Researcher: The target is the antitoxin MqsA from Escherichia coli: MKCPVCHQGEMVSGIKDIPYTFRGRKTVLKGIHGLYCVHCEESIMNKEESDAFMAQVKAFRASVNAETVAPEFIVKVRKKLSLTQKEASEIFGGGVNAFSRYEKGNAQPHPSTIKLLRVLDKHPELLNEIR

The starting binder is this nanobody: QVQLVETGGGLVQPGGSLRLSCTASGFESENYSMRWVRQAPGKGLEWLSGISRSGSSTTYADSVKGRFTISRDNAKNTLYLQMNSLQPDDTAVYFCAAGLILFSDGSSVNYGRGYWGQGTQVTVSS

Here is the predicted structure of the unmutated complex.
């Protein structure tokens, strides 16, 4: 089948690994079935192949989202704990400007810090165990 | 919010030029090959040009080859279409699209799952 996009290459059935980036996190989506142009990077998938591809994308996006938090959530928890950004950085680590960067959306906390913030959101009295 | 926004459309005389821009927000456009598609009044969608994720490979429909140039700047999440030698039959709504799941039904290819812009009007008229 001639490539319907570039008109220069043949579409060949194949399996490729496709790099994917979401919110600064990188992965390689493995074993993606489809027709691939030997000349350009275009691909054609049937419904079953496209559904499988999108399932991998959705799974990766969900895993990234579970390991990240909105800046608004970080502000909420810090203020619930009655901490300045400086105090929060001292308690949770990441350097003196860490919480400023988190709350501006310029960085994500380490996954362990995110989990700790989620626990403290529900149980703020536990802050006393880690100060 | 996930969005593709086209700009740069307008009214131009035959033989004129326009440069369309398409800016992505809310997602990493670098993950996708991107393309320009147009819809003329009373007609279906017409694929015009495509560009690979890196920008290293470009393709064109015969109807625009030599007149239109596709490019991208992944640092700005922006896709471009330089349109030269415009004629009245280039009048259409021009869309950018990202997300390369084309679905084949034998003799035709559907521009499937992905992101689409709202379109920008290009009118070529004396």
């Amino acid at each position: 089948m001639k490539c319907p996009v570039c008109h220069q290459g043949e579409m060949v059935s194949g399996i490729k690994d496709i790099p994917y980036t979401f919110r600064g996190r990188k992965t390689v989506l493995k074993g993606i079935h489809g027709l691939y142009c030997v000349h350009c990077e275009e691909s054609i998938m049937n419904k079953e192949e496209s559904d499988a591809f999108m399932a991998q994308v959705k799974a990766f996006r969900a895993s990234v989202n579970a390991e990240t938090v909105a800046p608004e959530f970080i502000v909420k928890v810090r203020k619930k704990l009655s901490l300045t950004q400086k105090e929060a950085s001292e308690i949770f680590g990441g350097g003196v400007n860490a919480f400023s960067r988190y709350e501006k959306g310029n960085a994500q906390p380490h996954p362990s810090t995110i989990k700790l913030l989620r626990v403290l959101d529900k149980h703020p009295e536990l802050l006393n165990e880690i100060r | 919010q996930v969005q593709l926004v086209e700009t740069g459309g307008g009214l131009v005389q035959p033989g004129g030029s326009l440069r369309l821009s398409c800016t992505a927000s809310g997602f990493e456009s670098e993950n996708y090959s991107m393309r320009w598609v147009r819809q003329a009044p009373g007609k279906g969608l017409e694929w015009l040009s495509g560009i690979s994720r890196s920008g290293s490979s470009t393709t064109y429909a015969d109807s625009v080859k030599g007149r239109f140039t596709i490019s991208r700047d992944n640092a700005k999440n922006t896709l471009y279409l330089q349109m030269n030698s415009l004629q009245p039959d280039d009048t259409a709504v021009y869309f950018c699209a990202a997300g390369l799941i084309l679905f084949s039904d034998g003799s035709s290819v559907n521009y499937g799952r992905g992101y689409w812009g709202q379109g920008t009007q290009v009118t070529v008229s004396s």

Modeller: Every structure and every effect on binding here is a computational prediction, not a measurement.

Researcher: Does E30Y+S56Y+I101M+F103I, numbered sequentially along the nanobody, sacrifice binding strength?

Modeller: No, predicted strength is preserved, though not improved, so the parent sequence stays. These mutations span all three binding loops, but neither version settles reliably on the target, leaving no contacts to compare.

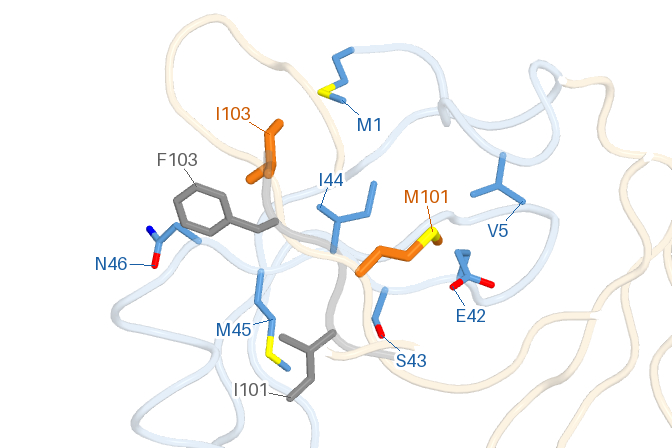
I101M+F103I near target V5 and E42 to N46, with old side chains gray, new ones orange and target residues blue. Only one of the repeated predictions is pictured each time, with dashes for its possible hydrogen bonds; the discussion ignores those that don't recur across predictions.

Researcher: Does the E28M+S33K+L100N variant bind more tightly than the parent sequence?

Modeller: No, predicted binding is weaker. CDR1 loses an acid and gains a base, while CDR3 trades a hydrophobic side chain for an amide. Without a dependable placement, the cause is unclear.

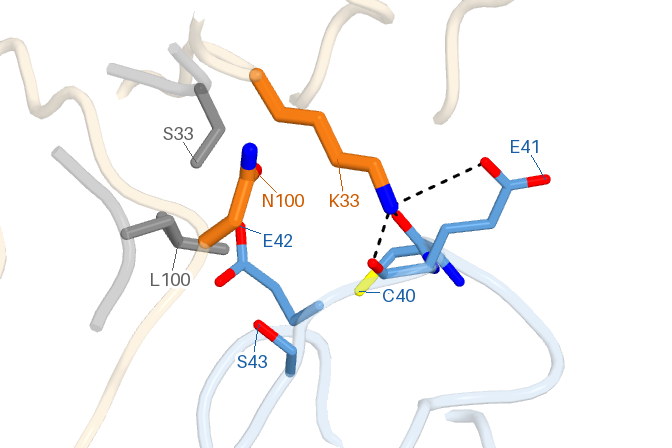
S33K+L100N beside target C40, E41, E42 and S43.

Researcher: Does S104L tend to improve or spoil binding?

Modeller: It is predicted to do neither. Whether this CDR3 position holds a small polar serine or a greasy leucine, the binder's placement remains uncertain.

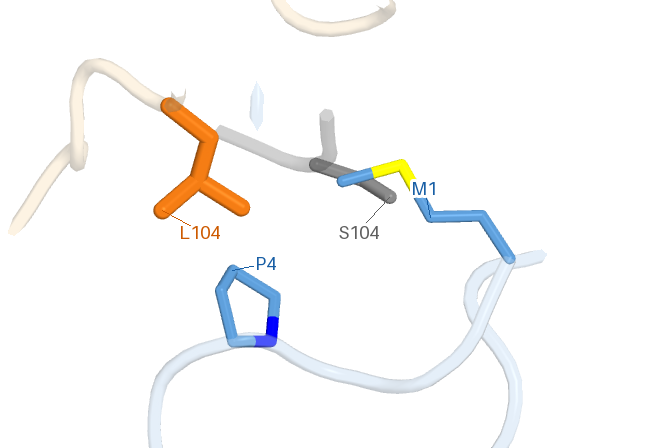
S104L near target M1 and P4, with the old binder laid onto the new pose.

Researcher: Would Y32I+I101L+S104Y strengthen the binder's grip?

Modeller: No, it probably weakens the modelled grip. An aromatic ring leaves CDR1 and another enters CDR3, alongside a reshaped aliphatic side chain, but no trustworthy contacts explain the result.

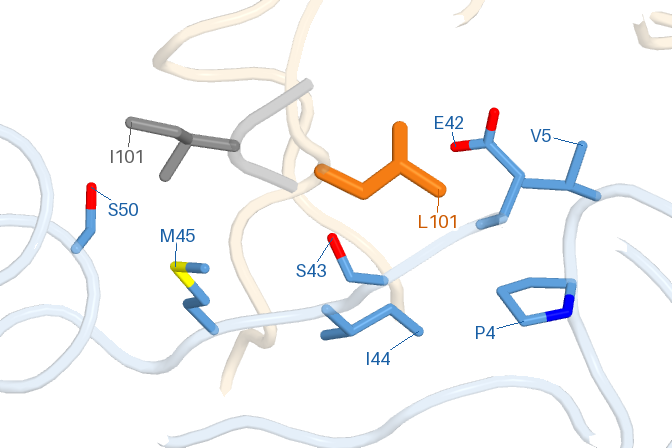
I101L near target P4, V5, E42 to M45 and S50.

Researcher: What's E30A likely to do to binding?

Modeller: The prediction is diminished binding. Alanine removes a CDR1 carboxylate, which suggests the glutamate is useful, although neither structure is certain enough to identify a partner.

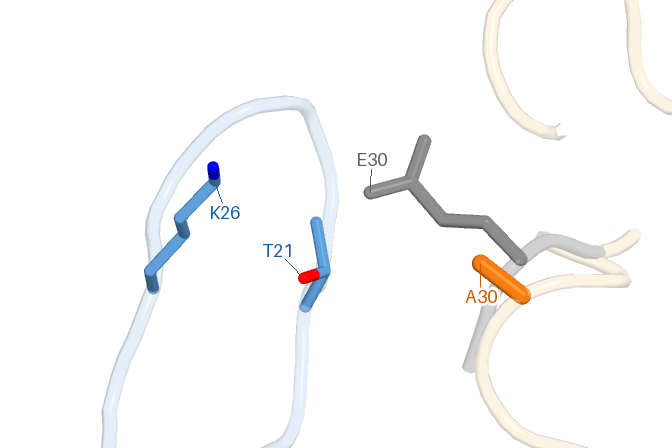
E30A beside target T21 and K26.

Researcher: Evaluate the effect of I101F+F103Y+R113K on affinity.

Modeller: Predicted affinity increases, and this becomes the parent sequence. The binder now has a well-defined placement. In CDR3, F101 nestles against target M45, S50, F53 and M54, Y103 lies against target N46 and K47, and K113 touches target M54. Phenylalanine plausibly suits that largely hydrophobic patch, and tyrosine its polar edge, but the trial doesn't separate the three mutations.

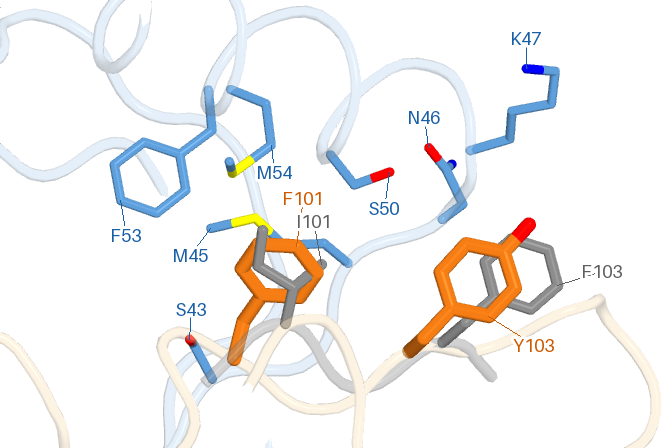
I101F+F103Y with target M45, N46, K47, S50, F53 and M54.

Researcher: Does E28D sacrifice binding strength?

Modeller: No, computed strength is preserved, and the parent sequence stays. In CDR1, E28 rests against target T21 and F22 and hydrogen-bonds to the target's R23 backbone. The shorter aspartate only grazes them. Contacts gained elsewhere, including framework W47 against target H39 and C40, may compensate.

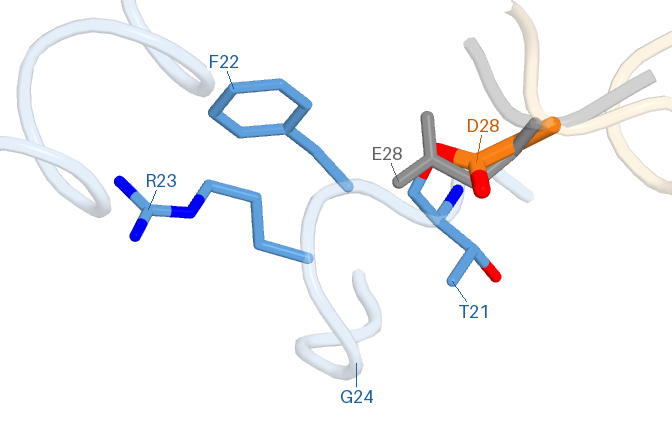
E28D beside target T21, F22, R23 and G24.

Researcher: Does L100H+Y103D+V109F bind the target more tightly than the parent sequence?

Modeller: No, predicted binding is far weaker. In CDR3, L100 originally meets target F53, Y103 meets target N46 and K47, and V109 meets target I44. The variant has no reliable placement. Added polarity near the target's helix or crowding at its strand could be responsible, but no single mutation can be blamed.

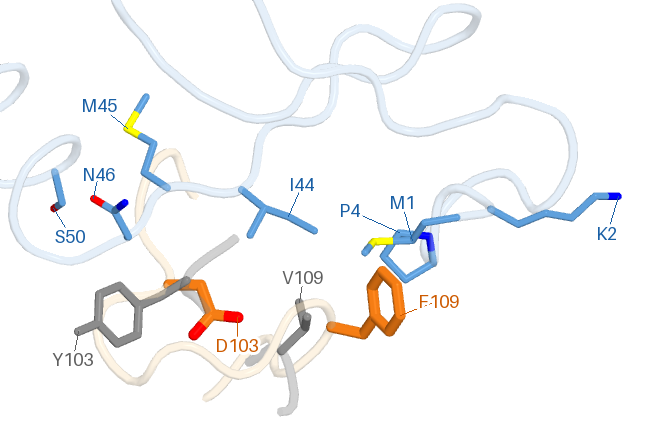
Y103D+V109F near target M1, P4, I44, M45, N46 and S50.

Researcher: What's E30H likely to do to binding?

Modeller: It is expected to diminish it. Binder E30 contacts and hydrogen-bonds to target T21 and forms a salt bridge with target K26; with histidine, the whole placement becomes uncertain. Since alanine also does worse, the negative charge seems to matter.

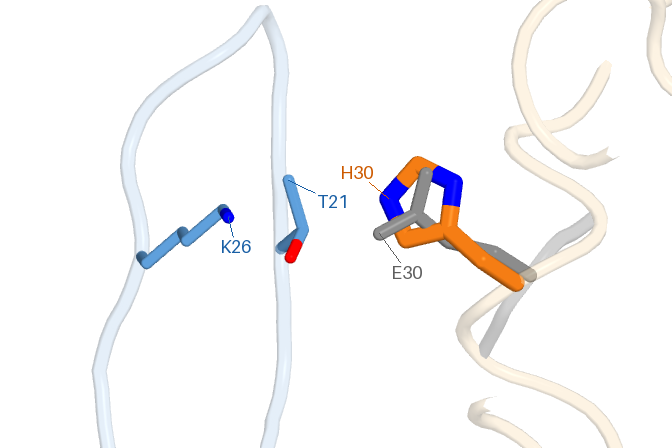
E30H beside target T21 and K26.

Researcher: Would S57Y strengthen how the binder grips the target?

Modeller: Yes, it strengthens predicted binding and joins the parent sequence. This CDR2 serine only brushes target H39 and C40, whereas tyrosine lies against target E41, possibly helping by covering more surface.

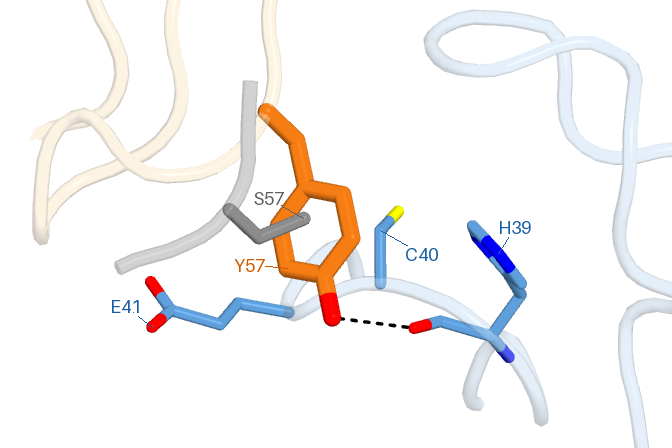
S57Y beside target H39, C40 and E41.

Researcher: What's S56R+G99H+K113Y+G114A likely to do to binding?

Modeller: It is predicted to enhance it greatly, and all four mutations carry forward. None of these positions steadily touches the target in the parent sequence, where K113 has slipped from its earlier contact. Now CDR3's H99 presses against and hydrogen-bonds to target E42, while Y113 rests on target M54. Binder S52 also gains a hydrogen bond to target E41, and binder L102 reaches target V5 and E42.

A hydrogen-bond donor suits a carboxylate, and an aromatic ring suits methionine, so H99 and Y113 are plausible contributors. Binder R56 and A114 make no lasting contact, but indirect effects can't be excluded.

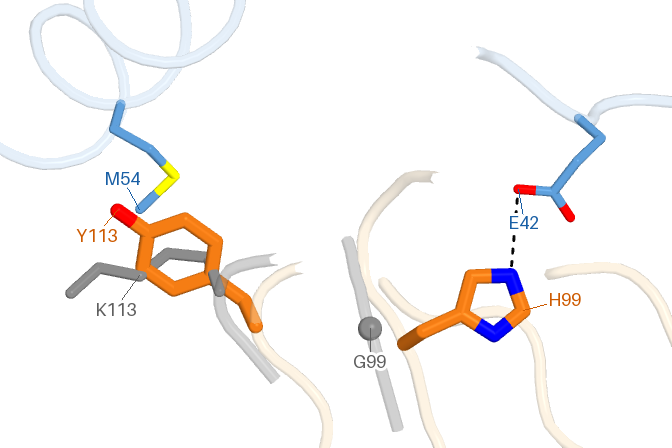
G99H+K113Y with target E42 and M54.

Researcher: Evaluate the effect of Y57S+F101G+S104L on affinity.

Modeller: Computed affinity decreases. Binder Y57 by now spans target H39, C40 and E41, of which serine keeps only C40. Glycine at 101 gives up the patch around target M45 and F53, merely skimming target E42 and S43. Binder L104 retains serine's backbone hydrogen bond with target M45. Emptying the hydrophobic patch is a reasonable explanation, though it isn't isolated.

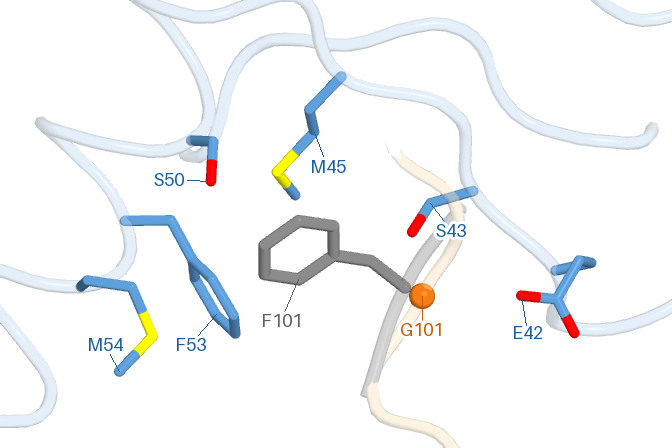
F101G with target E42, S43, M45, S50, F53 and M54.

Researcher: Does F101Q sacrifice binding strength?

Modeller: No, predicted strength is preserved, and the parent sequence keeps F101. Glutamine loses the ring's contacts with target F53 and M54, but still lies against target M45 and adds a hydrogen bond to target S50. Apparently a ring is dispensable if the side chain engages those two residues.

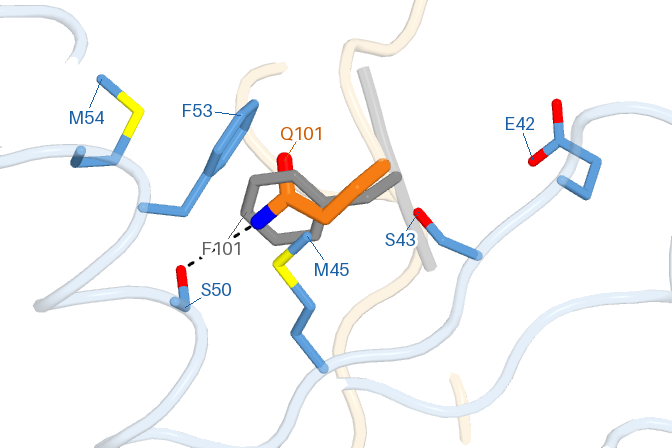
F101Q with target M45, S50, F53 and M54.

Researcher: Does E28D+Y103L+V109Y+N110T bind more tightly than the parent sequence?

Modeller: No, modelled binding is essentially unchanged, so it isn't adopted. Binder D28 keeps target T21 and the R23 backbone bond but loses target F22. Leucine at 103 gives up tyrosine's close fit with target N46, K47 and S50. Tyrosine at 109 extends valine's contact with target I44 to target M1 and P4, while position 110 stays unengaged. Gains and losses may cancel.

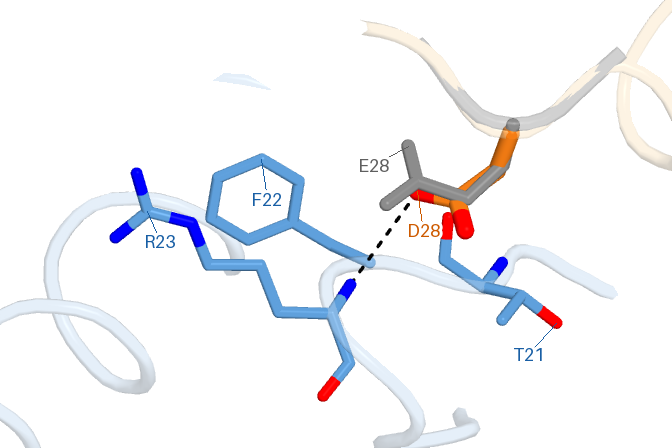
E28D beside target T21, F22 and R23.

Researcher: Does Y57A tend to improve or spoil binding?

Modeller: Neither, in the prediction, so Y57 stays. Alanine keeps target C40 but loses target H39 and E41. The ring therefore seems unnecessary in this parent sequence, and the contacts don't explain why tyrosine beats serine earlier yet only matches alanine here.

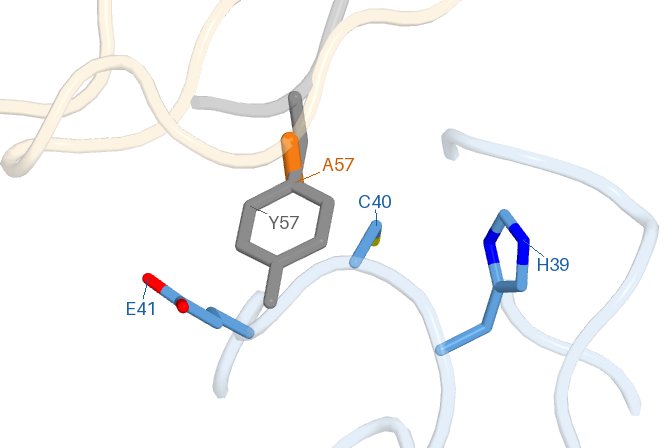
Y57A beside target H39, C40 and E41.

Researcher: Would E28N+E30T+R53D strengthen the grip?

Modeller: No, it greatly weakens the predicted grip. Binder N28 loses the bond to the target's R23 backbone, T30 loses target T21 and the K26 salt bridge, and D53 in CDR2 loses arginine's backbone hydrogen bond to target E41. A new salt bridge between binder R35 and target E42 doesn't make up the difference. Removing both CDR1 acids while adding one near the target's glutamates plausibly mismatches the charges, though each mutation's share is unknown.

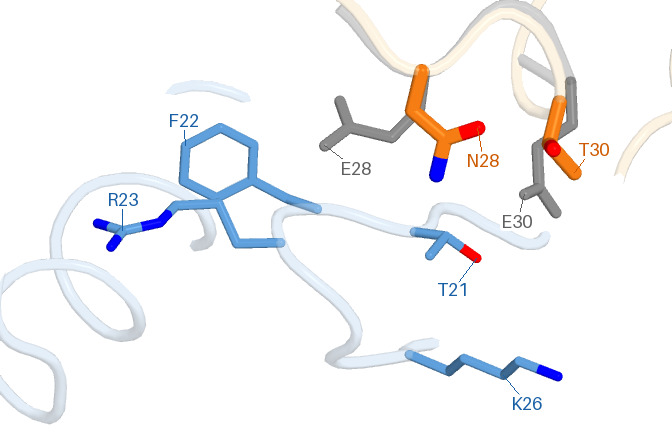
E28N+E30T beside target T21, F22, R23 and K26.

Researcher: Which design is best overall?

Modeller: The one carrying S56R+S57Y+G99H+I101F+F103Y+R113Y+G114A, which is predicted to bind far better than the start: QVQLVETGGGLVQPGGSLRLSCTASGFESENYSMRWVRQAPGKGLEWLSGISRSGRYTTYADSVKGRFTISRDNAKNTLYLQMNSLQPDDTAVYFCAAHLFLYSDGSSVNYGYAYWGQGTQVTVSS

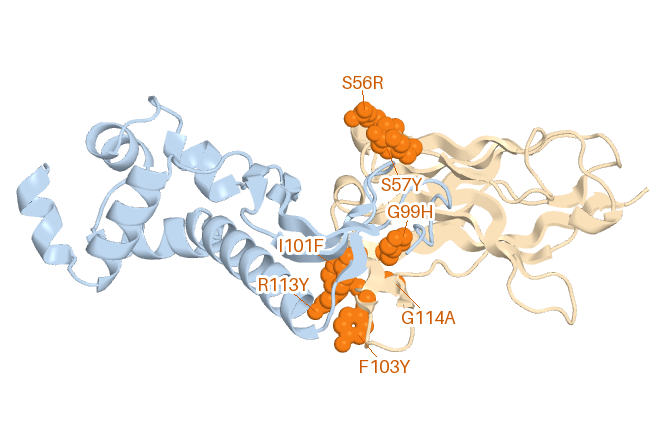
The whole final complex, with the target pale blue, the binder pale orange and side chains that differ from the start as orange spheres.

Researcher: What does this target want from a binder?

Modeller: The predictions favor a CDR3 that pairs its backbone, at L102 and S104, with the target's strand at S43 and M45. Around that pairing, binder L100, F101 and Y113 cover the hydrophobic patch of target M45, F53 and M54, with binder Y103 at its polar edge and V109 on target I44. Position 101 accepts phenylalanine or glutamine.

They also favor hydrogen-bond donors facing target E41 and E42, supplied by binder S33, S52, S54, H99 and the R53 backbone. In CDR1, glutamate at 30 is preferred opposite target K26, and 28 accepts either acid. Binder position 57 tolerates tyrosine or alanine.

The predictions argue against replacing binder E30. Less certainly, because these mutations come in groups, they also discourage polar residues at 100, glycine at 101 and aspartate at 53 or 103.